# A nanobody against a DUF4160 domain: review of the interface

The site on this bacterial DUF4160 domain-containing protein posed a problem of mixed chemistry. It consisted mostly of strands, where hydrophobic side chains lay beside glutamates, lysines and exposed backbone groups. A binder had to cover the greasy surface while offering new partners to any polar groups that it cut off from water.

Target sequence: MVLGFNHNVRYRDEIFHVQTEDSGIDHPHFITLLFKGGVILCSKKTSYADILKTENLHAVVEELMKEQHKEMMRRLKSGEFDDRAFPSGKTL

Starting nanobody (VHH): EVQLVESGGGLVQPGGSLRLSCAASGFTGGYDHAGWFRQAPGQEREFVAAINLRTGRADYSDSAEGRFTISRDNAKNTVYLQMNSLKPEDTGVYFCARWRVRSDDSFEQVWGQGTQVTVSS

Backbone model:
């Protein structure tokens, strides 16, 4: 089980939270969540069941988790979630 | 229908401790994550802590790390937040939530009604 990642991300003067967790070998996937104000805006679940026998599994999974985590931050900053994050009349 | 009820809030002095509880009733199948969020007056609700109810793995905001502990009691279908070394900036309404993430990346989230925590000298 890989230790997860947590970051507060400032975007358009608001704080979002991105977290990524490994569910462990018995449920071989990791999940990234994007929150605004506690409301989940997006999730991404990735299975690693196909690589369970890989040498250095822990390090491989950790690197995959880092990349998914960074990608969620990039998706946020690109404006992908603006309609849900700043609904109606948020023309600032 | 899952319903969540928070309890354990109150007024404490800075440096004090509180233990929040979040009891779930109804069918909770599939809701394998839980967490605590808080909202100060005039602020947006913010993440405090999360726990994977299946594995027990916990995750914390920067402000909670080292001071707060999320835990679970599966027999009571209850999630706890132990808050130590409380500061005035921890004041707010604390909400618990449960959620699940499906294989197609869809998700569902349910909320409690909140419990007030006030930290003042």

All structures and binding outcomes here came from computation rather than measurement. A script chose the swaps and applied them to the parent, meaning the best design up to that point. Numbering is sequential along each chain and follows no antibody scheme. Target residues are labelled as such, and all others belong to the binder.

## The CDR2 rim and the CDR3 contacts

R54G/R57K, both in CDR2, gave about as good a predicted binder as the starting design. R54 had lain against target H27 and hydrogen-bonded to it, whereas glycine made no lasting contact. R57 had covered target M1 and L3 and bonded to the backbone of target V2, while lysine only grazed target L3 and G4. The arginine contacts apparently contributed little, and the parent was unchanged.

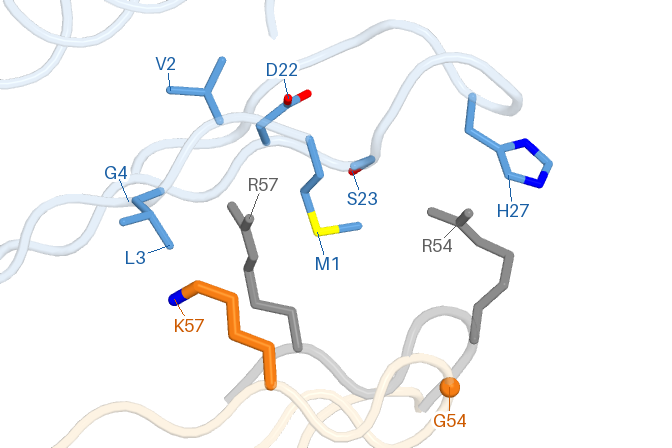
R54G/R57K near target M1, V2, L3 and H27, with old side chains in gray, new ones in orange and target residues in blue. Only one of the repeated predictions is pictured each time, with dashes for its possible hydrogen bonds; some don't hold up in repeat predictions, and the text doesn't count them.

In CDR3, D105Q/F107V made neither a better nor a poorer predicted binder and was not kept. Q105 preserved the backbone-mediated hydrogen bonds with target S43 and K45. F107 had spanned target I40, L41 and C42, of which valine reached only I40. In this pairing, a smaller hydrophobic side chain seemed sufficient.

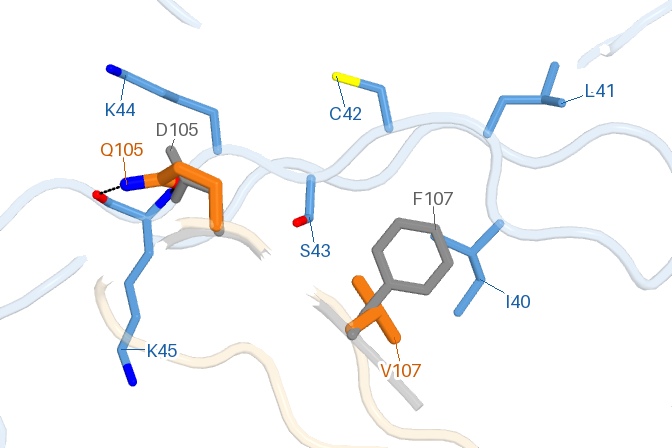
D105Q/F107V beside the target stretch from I40 to K45.

The design carrying A50Q/F107V was a comparable predicted binder to the parent, which stayed in place. In CDR2, A50 had scarcely reached target Q19, and the longer glutamine formed a hydrogen bond with it. V107 again rested on target I40 alone. The new bond may have offset the lost packing, or neither may have mattered much.

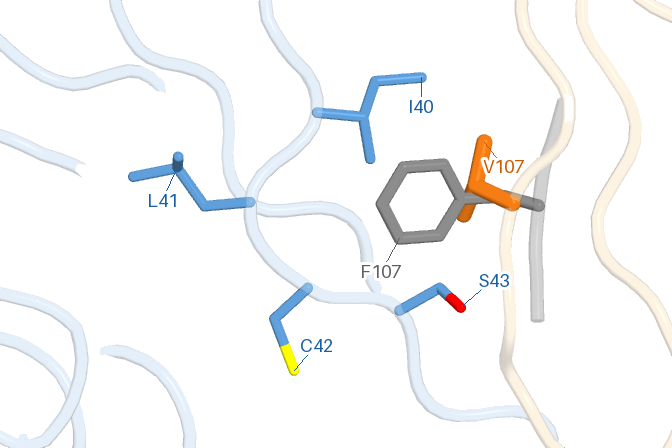
F107V with target I40, L41, C42 and S43.

D59Y/Q109R produced a far poorer predicted binder and was dropped. In the parent, D59 of CDR2 hydrogen-bonded to target N6 and Q19, while Q109 of CDR3 bonded to the backbone of target G38 and I40. The variant could not be placed reliably on the target. Either larger side chain might have disrupted a close polar fit, but their effects could not be separated.

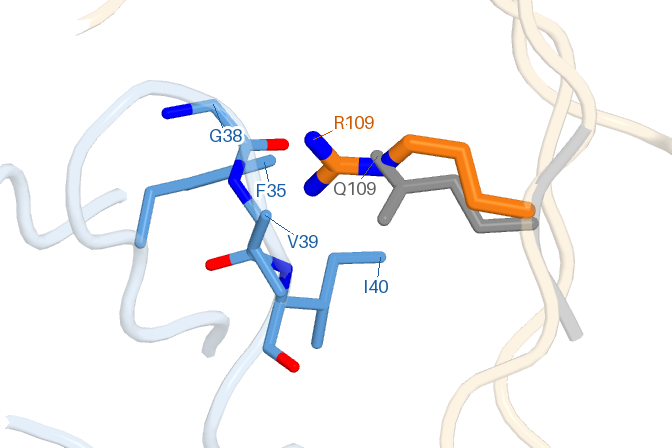
Q109R laid onto the parent's pose, near target F35, G38, V39 and I40.

Reversing a CDR2 charge with R57E left the design about as good a predicted binder as before. Glutamate gave up the arginine's contacts with target M1, V2 and L3 and bonded to the backbone of target G4. Nearby, D59 gained a hydrogen bond to target H17. The target's N-terminal segment seemed to accommodate either charge, and the swap was not retained.

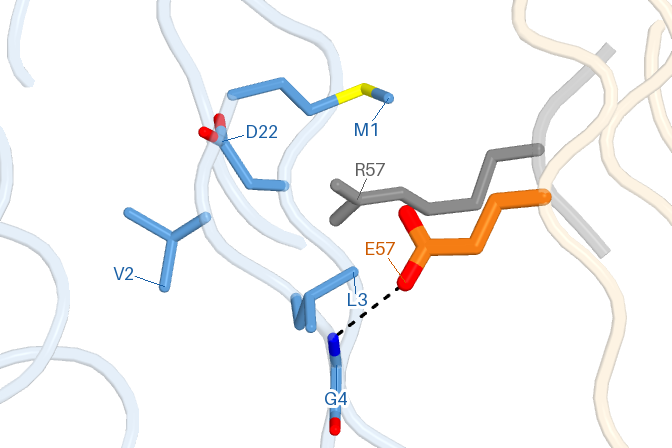
R57E beside target M1, V2, L3 and G4.

With R57G, the design was again no better or poorer a predicted binder. Glycine held no steady contact, although R54 and T55 picked up contacts with target S23. Since lysine, glutamate and glycine had all been tolerated, the side chain at 57 looked dispensable. The starting design remained the parent.

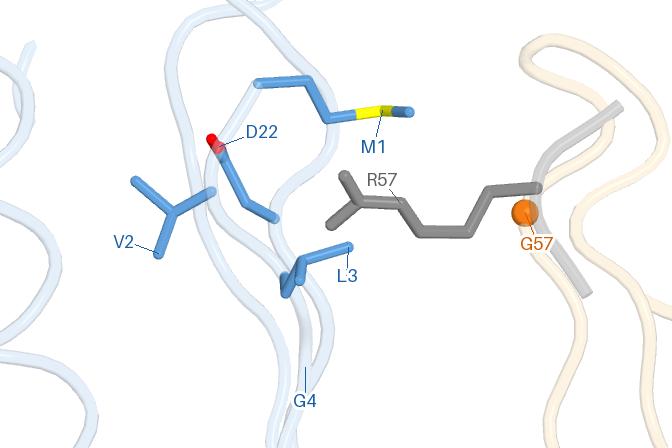
R57G with target M1 to G4 and D22.

## CDR3 along the target's strand

R102E, in CDR3, gave a better predicted binder and became the parent. Arginine had only brushed target K45, whereas E102 hydrogen-bonded to it through its own backbone. V101 also shifted its packing from target S43 and K45 to target L33. No salt bridge appeared, so a plausible reading is that removing a positive charge near the lysine let the loop settle more favorably.

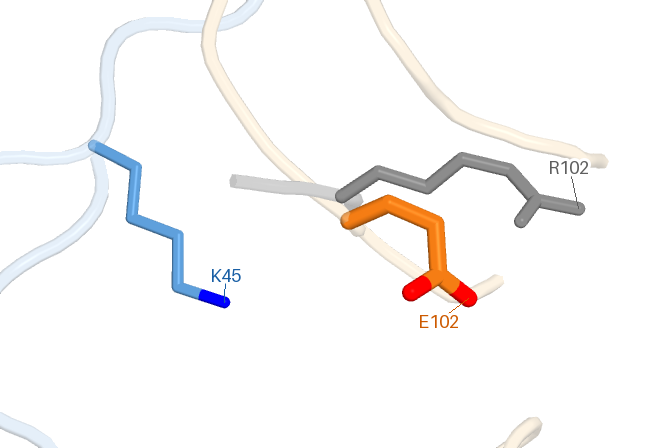
R102E next to target K45.

Adding S103D/Q109W resulted in a much poorer predicted binder, and the pair was discarded. The backbone of S103 had bonded to target S43, and Q109 had engaged the backbone of target G38 and I40. No trustworthy pose emerged for the variant. Tryptophan is bulky and cannot reproduce an amide's bonding pattern, though the new aspartate may also have contributed.

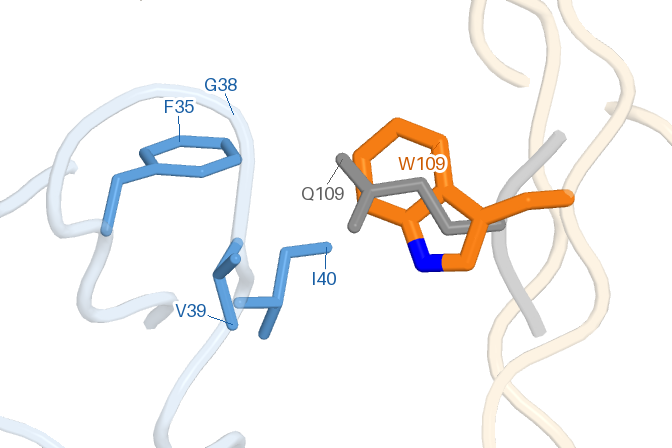
Q109W near target F35, G38, V39 and I40.

Q109D alone was also a far poorer predicted binder and was rejected. With no dependable pose for this design, the loss could be traced to position 109 but not inspected. Aspartate is shorter than glutamine and normally cannot donate a side-chain hydrogen bond. It probably failed to bridge the backbone of target G38 and I40, and may have placed a negative charge near carbonyl oxygens.

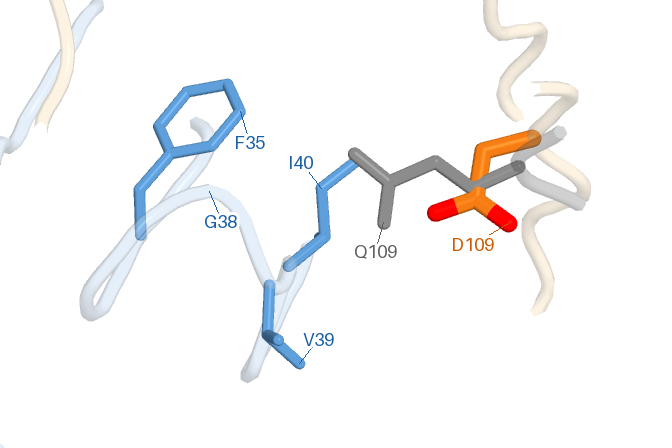
Q109D with target F35 and G38 to I40.

The swaps N52K/F107S, in CDR2 and CDR3, yielded a much poorer predicted binder and were not carried forward. N52 had hydrogen-bonded to target E21, and F107 had rested on target I40, C42 and S43. The variant's placement was uncertain. Given the earlier tolerance of valine, serine may have been too small or polar to cover target I40, but the lysine could equally have been responsible.

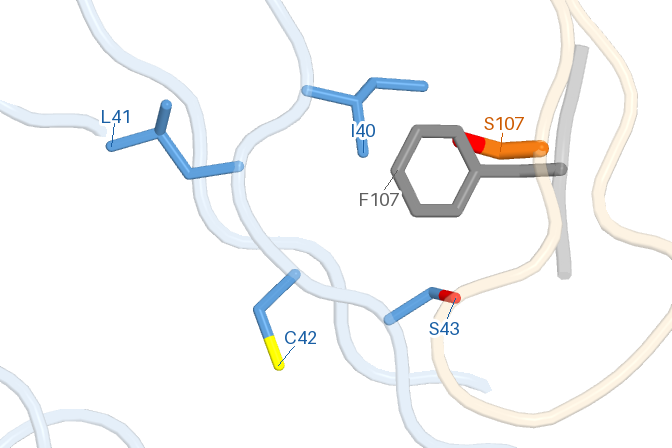
F107S beside target I40, L41, C42 and S43.

## CDR1 and the surroundings of target E21

G29F, in CDR1, gave an essentially equivalent predicted binder. Neither glycine nor phenylalanine made a persistent contact with the target, so the added ring apparently had nothing to bury itself against. The parent still carried only R102E.

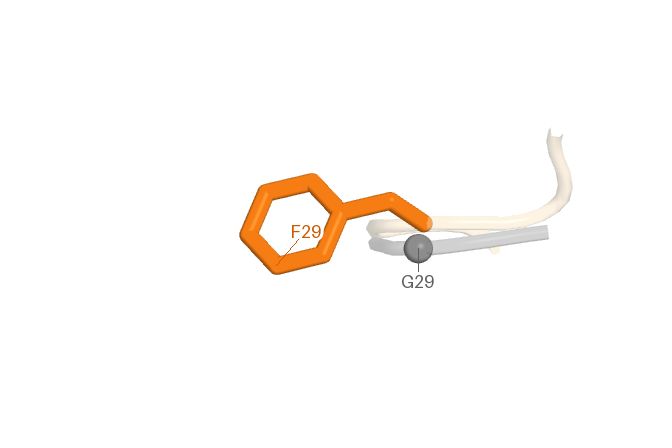
G29F, with no target residue close enough to be drawn.

From D59P/E102Y came a better predicted binder, and both swaps passed into the new parent. D59 had contacted target N6 and Q19, while proline lay against target E21, which lost its hydrogen bonds with binder H33 and N52. Y102 barely reached target K45, giving up the backbone bond made by glutamate. Removing an acid near target E21 may have helped, and tyrosine still avoided a positive charge near target K45, but neither swap could be credited alone.

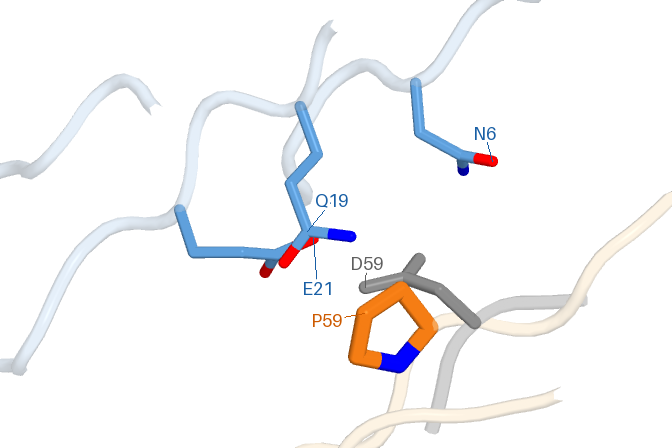
D59P with target N6, Q19 and E21.

R54A/P59D, which restored the aspartate, was a poorer predicted binder and was set aside. Alanine removed what had become a marginal contact with target H27. D59 sat close to the like charge of target E21, even as H33 and N52 regained their hydrogen bonds to that glutamate. Repulsion between the acids was a plausible cause, although the loss of R54 was not tested separately.

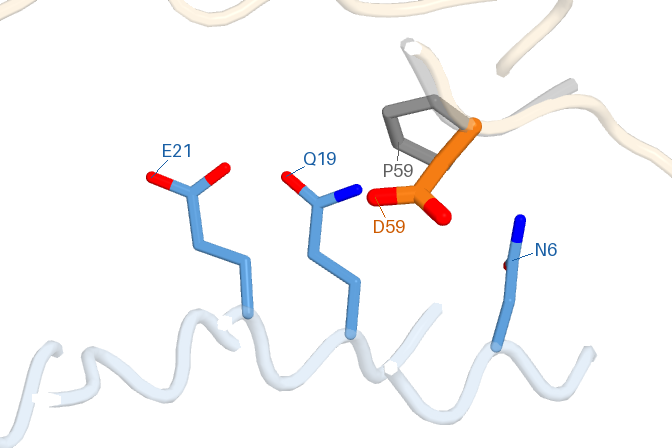
P59D near target N6, Q19 and E21.

Paired differently, as P59D/S106D, the same reversion left the design about as good a predicted binder as the parent, which was retained. This time D59 only skimmed target N6 and Q19, and H33 and N52 again bonded to target E21. Position 106 in CDR3 hardly touched target S43 with either side chain. Proline therefore did not look essential, and any cost of aspartate at 59 seemed to depend on context.

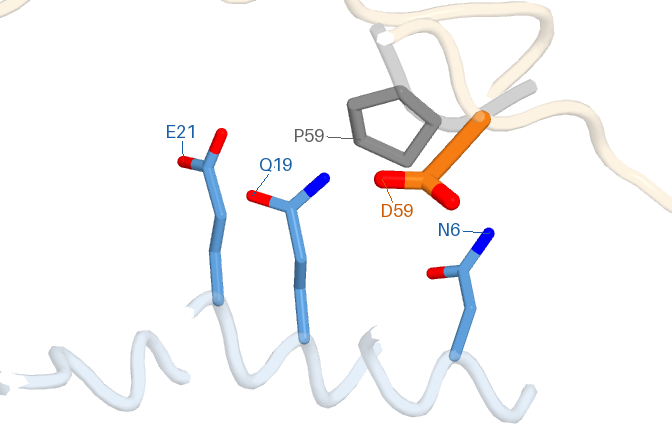
P59D, from the P59D/S106D design, with target N6, Q19 and E21.

## CDR3 on and around the hydrophobic face

D105L made the design a poorer predicted binder, so aspartate stayed. Leucine kept the backbone hydrogen bond to target S43 and added packing against target K45, while V101 lost its contact with target S43. Glutamine had been tolerated here alongside F107V. That suggested a preference for a polar side chain beside the target's lysines, without a strict need for negative charge.

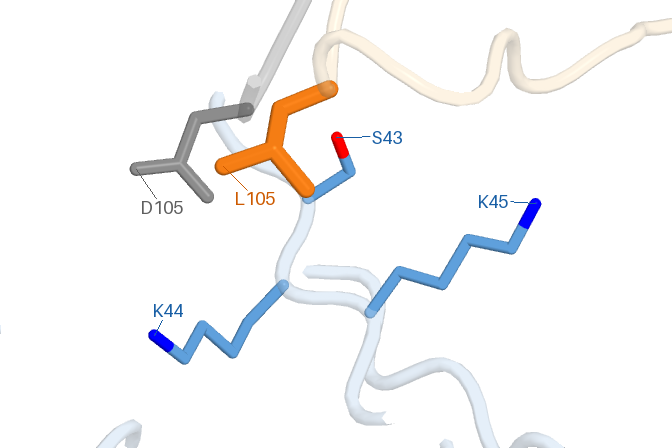
D105L beside target S43, K44 and K45.

With Q109L, the result was a far poorer predicted binder, which was not pursued. Glutamine had both leaned on target I40 and bonded to the backbone of target G38 and I40, whereas the leucine design found no reliable pose. Leucine is of roughly similar size and could supply packing, but it has no polar group. Together with Q109D, this pointed to the amide's hydrogen bonds as the likely requirement.

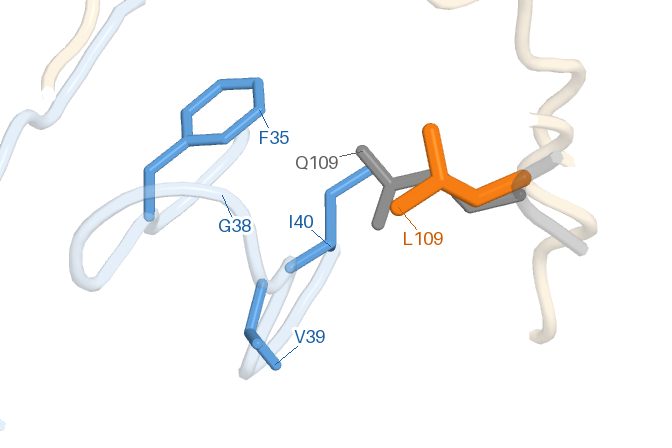
Q109L near target F35, G38, V39 and I40.

Exchanging one aromatic residue for another, W99Y gave a much poorer predicted binder, and tryptophan was kept. W99 had stretched across target L33, F35 and I40, while the tyrosine design could not be positioned with confidence. A single ring with a hydroxyl probably covered this hydrophobic patch less well than the broad indole.

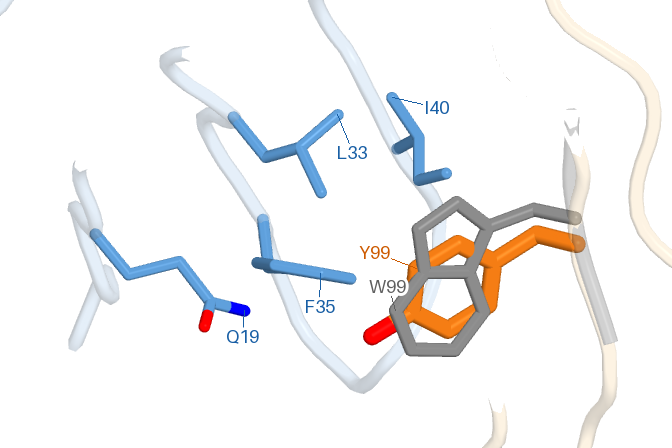
W99Y with target Q19, L33, F35 and I40.

The V101W design was likewise a far poorer predicted binder and left the parent unchanged. Valine had fitted among target I31, S43 and K45, with its backbone hydrogen-bonded to that lysine. No convincing pose was found with tryptophan. The large ring probably overfilled the space and pushed the loop away from the strand.

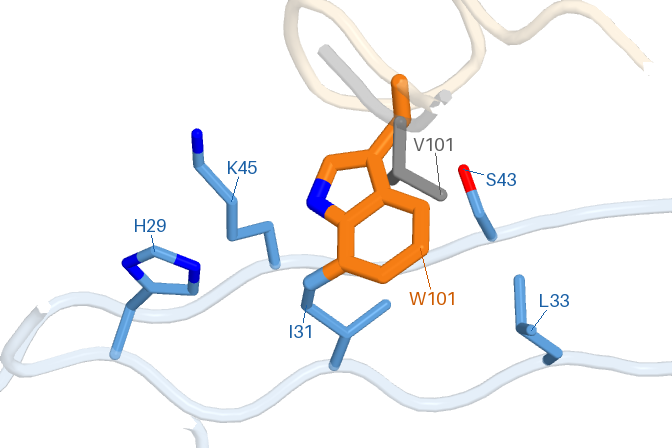
V101W among target H29, I31, L33, S43 and K45.

S106T, which added a methyl group, produced a better predicted binder and was adopted. Like serine, threonine made only glancing contact with target S43, so its own contacts did not explain the gain. Around it, the backbone of S103 bonded to target S43, D104 gained packing and a salt bridge with target K44, and V101 lost its packing on target S43. The branched side chain may have favored a loop shape that presented its neighbors better.

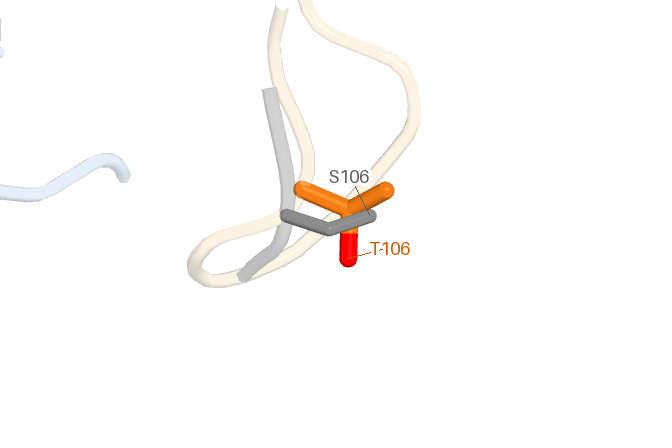
S106T, with no target residue near enough to be drawn.

## The whole interface

The best design overall carried D59P/R102Y/S106T relative to the starting nanobody and was a far better predicted binder, with a confidently modelled interface.

Final sequence: EVQLVESGGGLVQPGGSLRLSCAASGFTGGYDHAGWFRQAPGQEREFVAAINLRTGRAPYSDSAEGRFTISRDNAKNTVYLQMNSLKPEDTGVYFCARWRVYSDDTFEQVWGQGTQVTVSS

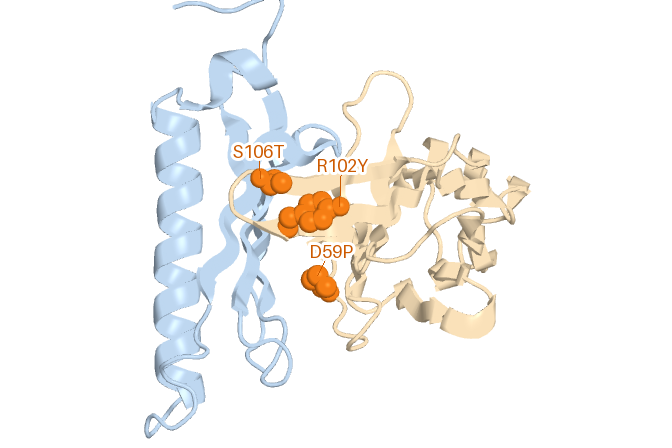
The final complex, with the target in pale blue, the binder in pale orange and the side chains of D59P/R102Y/S106T as orange spheres.

The predictions favored a binder anchored by CDR3, with a broad tryptophan at 99 over target L33, F35 and I40, a compact valine at 101 against target I31, and a glutamine at 109 bonded to the backbone of target G38 and I40. A hydrophobic residue at 107 appeared to suit target I40 as well. Framework residues F37, R45, F47 and W111 extended the interface over target H17, F35, G37 and G38, but were never varied.

Along the polar part of the strand, the models favored threonine at 106, a polar residue at 105, and glutamate or tyrosine in place of arginine at 102. In the final model, D104 and D105 formed salt bridges with target K44 and R84, respectively. The CDR2 rim was more permissive, especially at 57, and proline at 59 suited the surface by target E21 without being shown to be necessary.

The predictions argued against replacing Q109, shrinking W99, putting a bulky ring at 101 or making 105 hydrophobic. More tentatively, they also disfavored like charges close to target K45 and E21.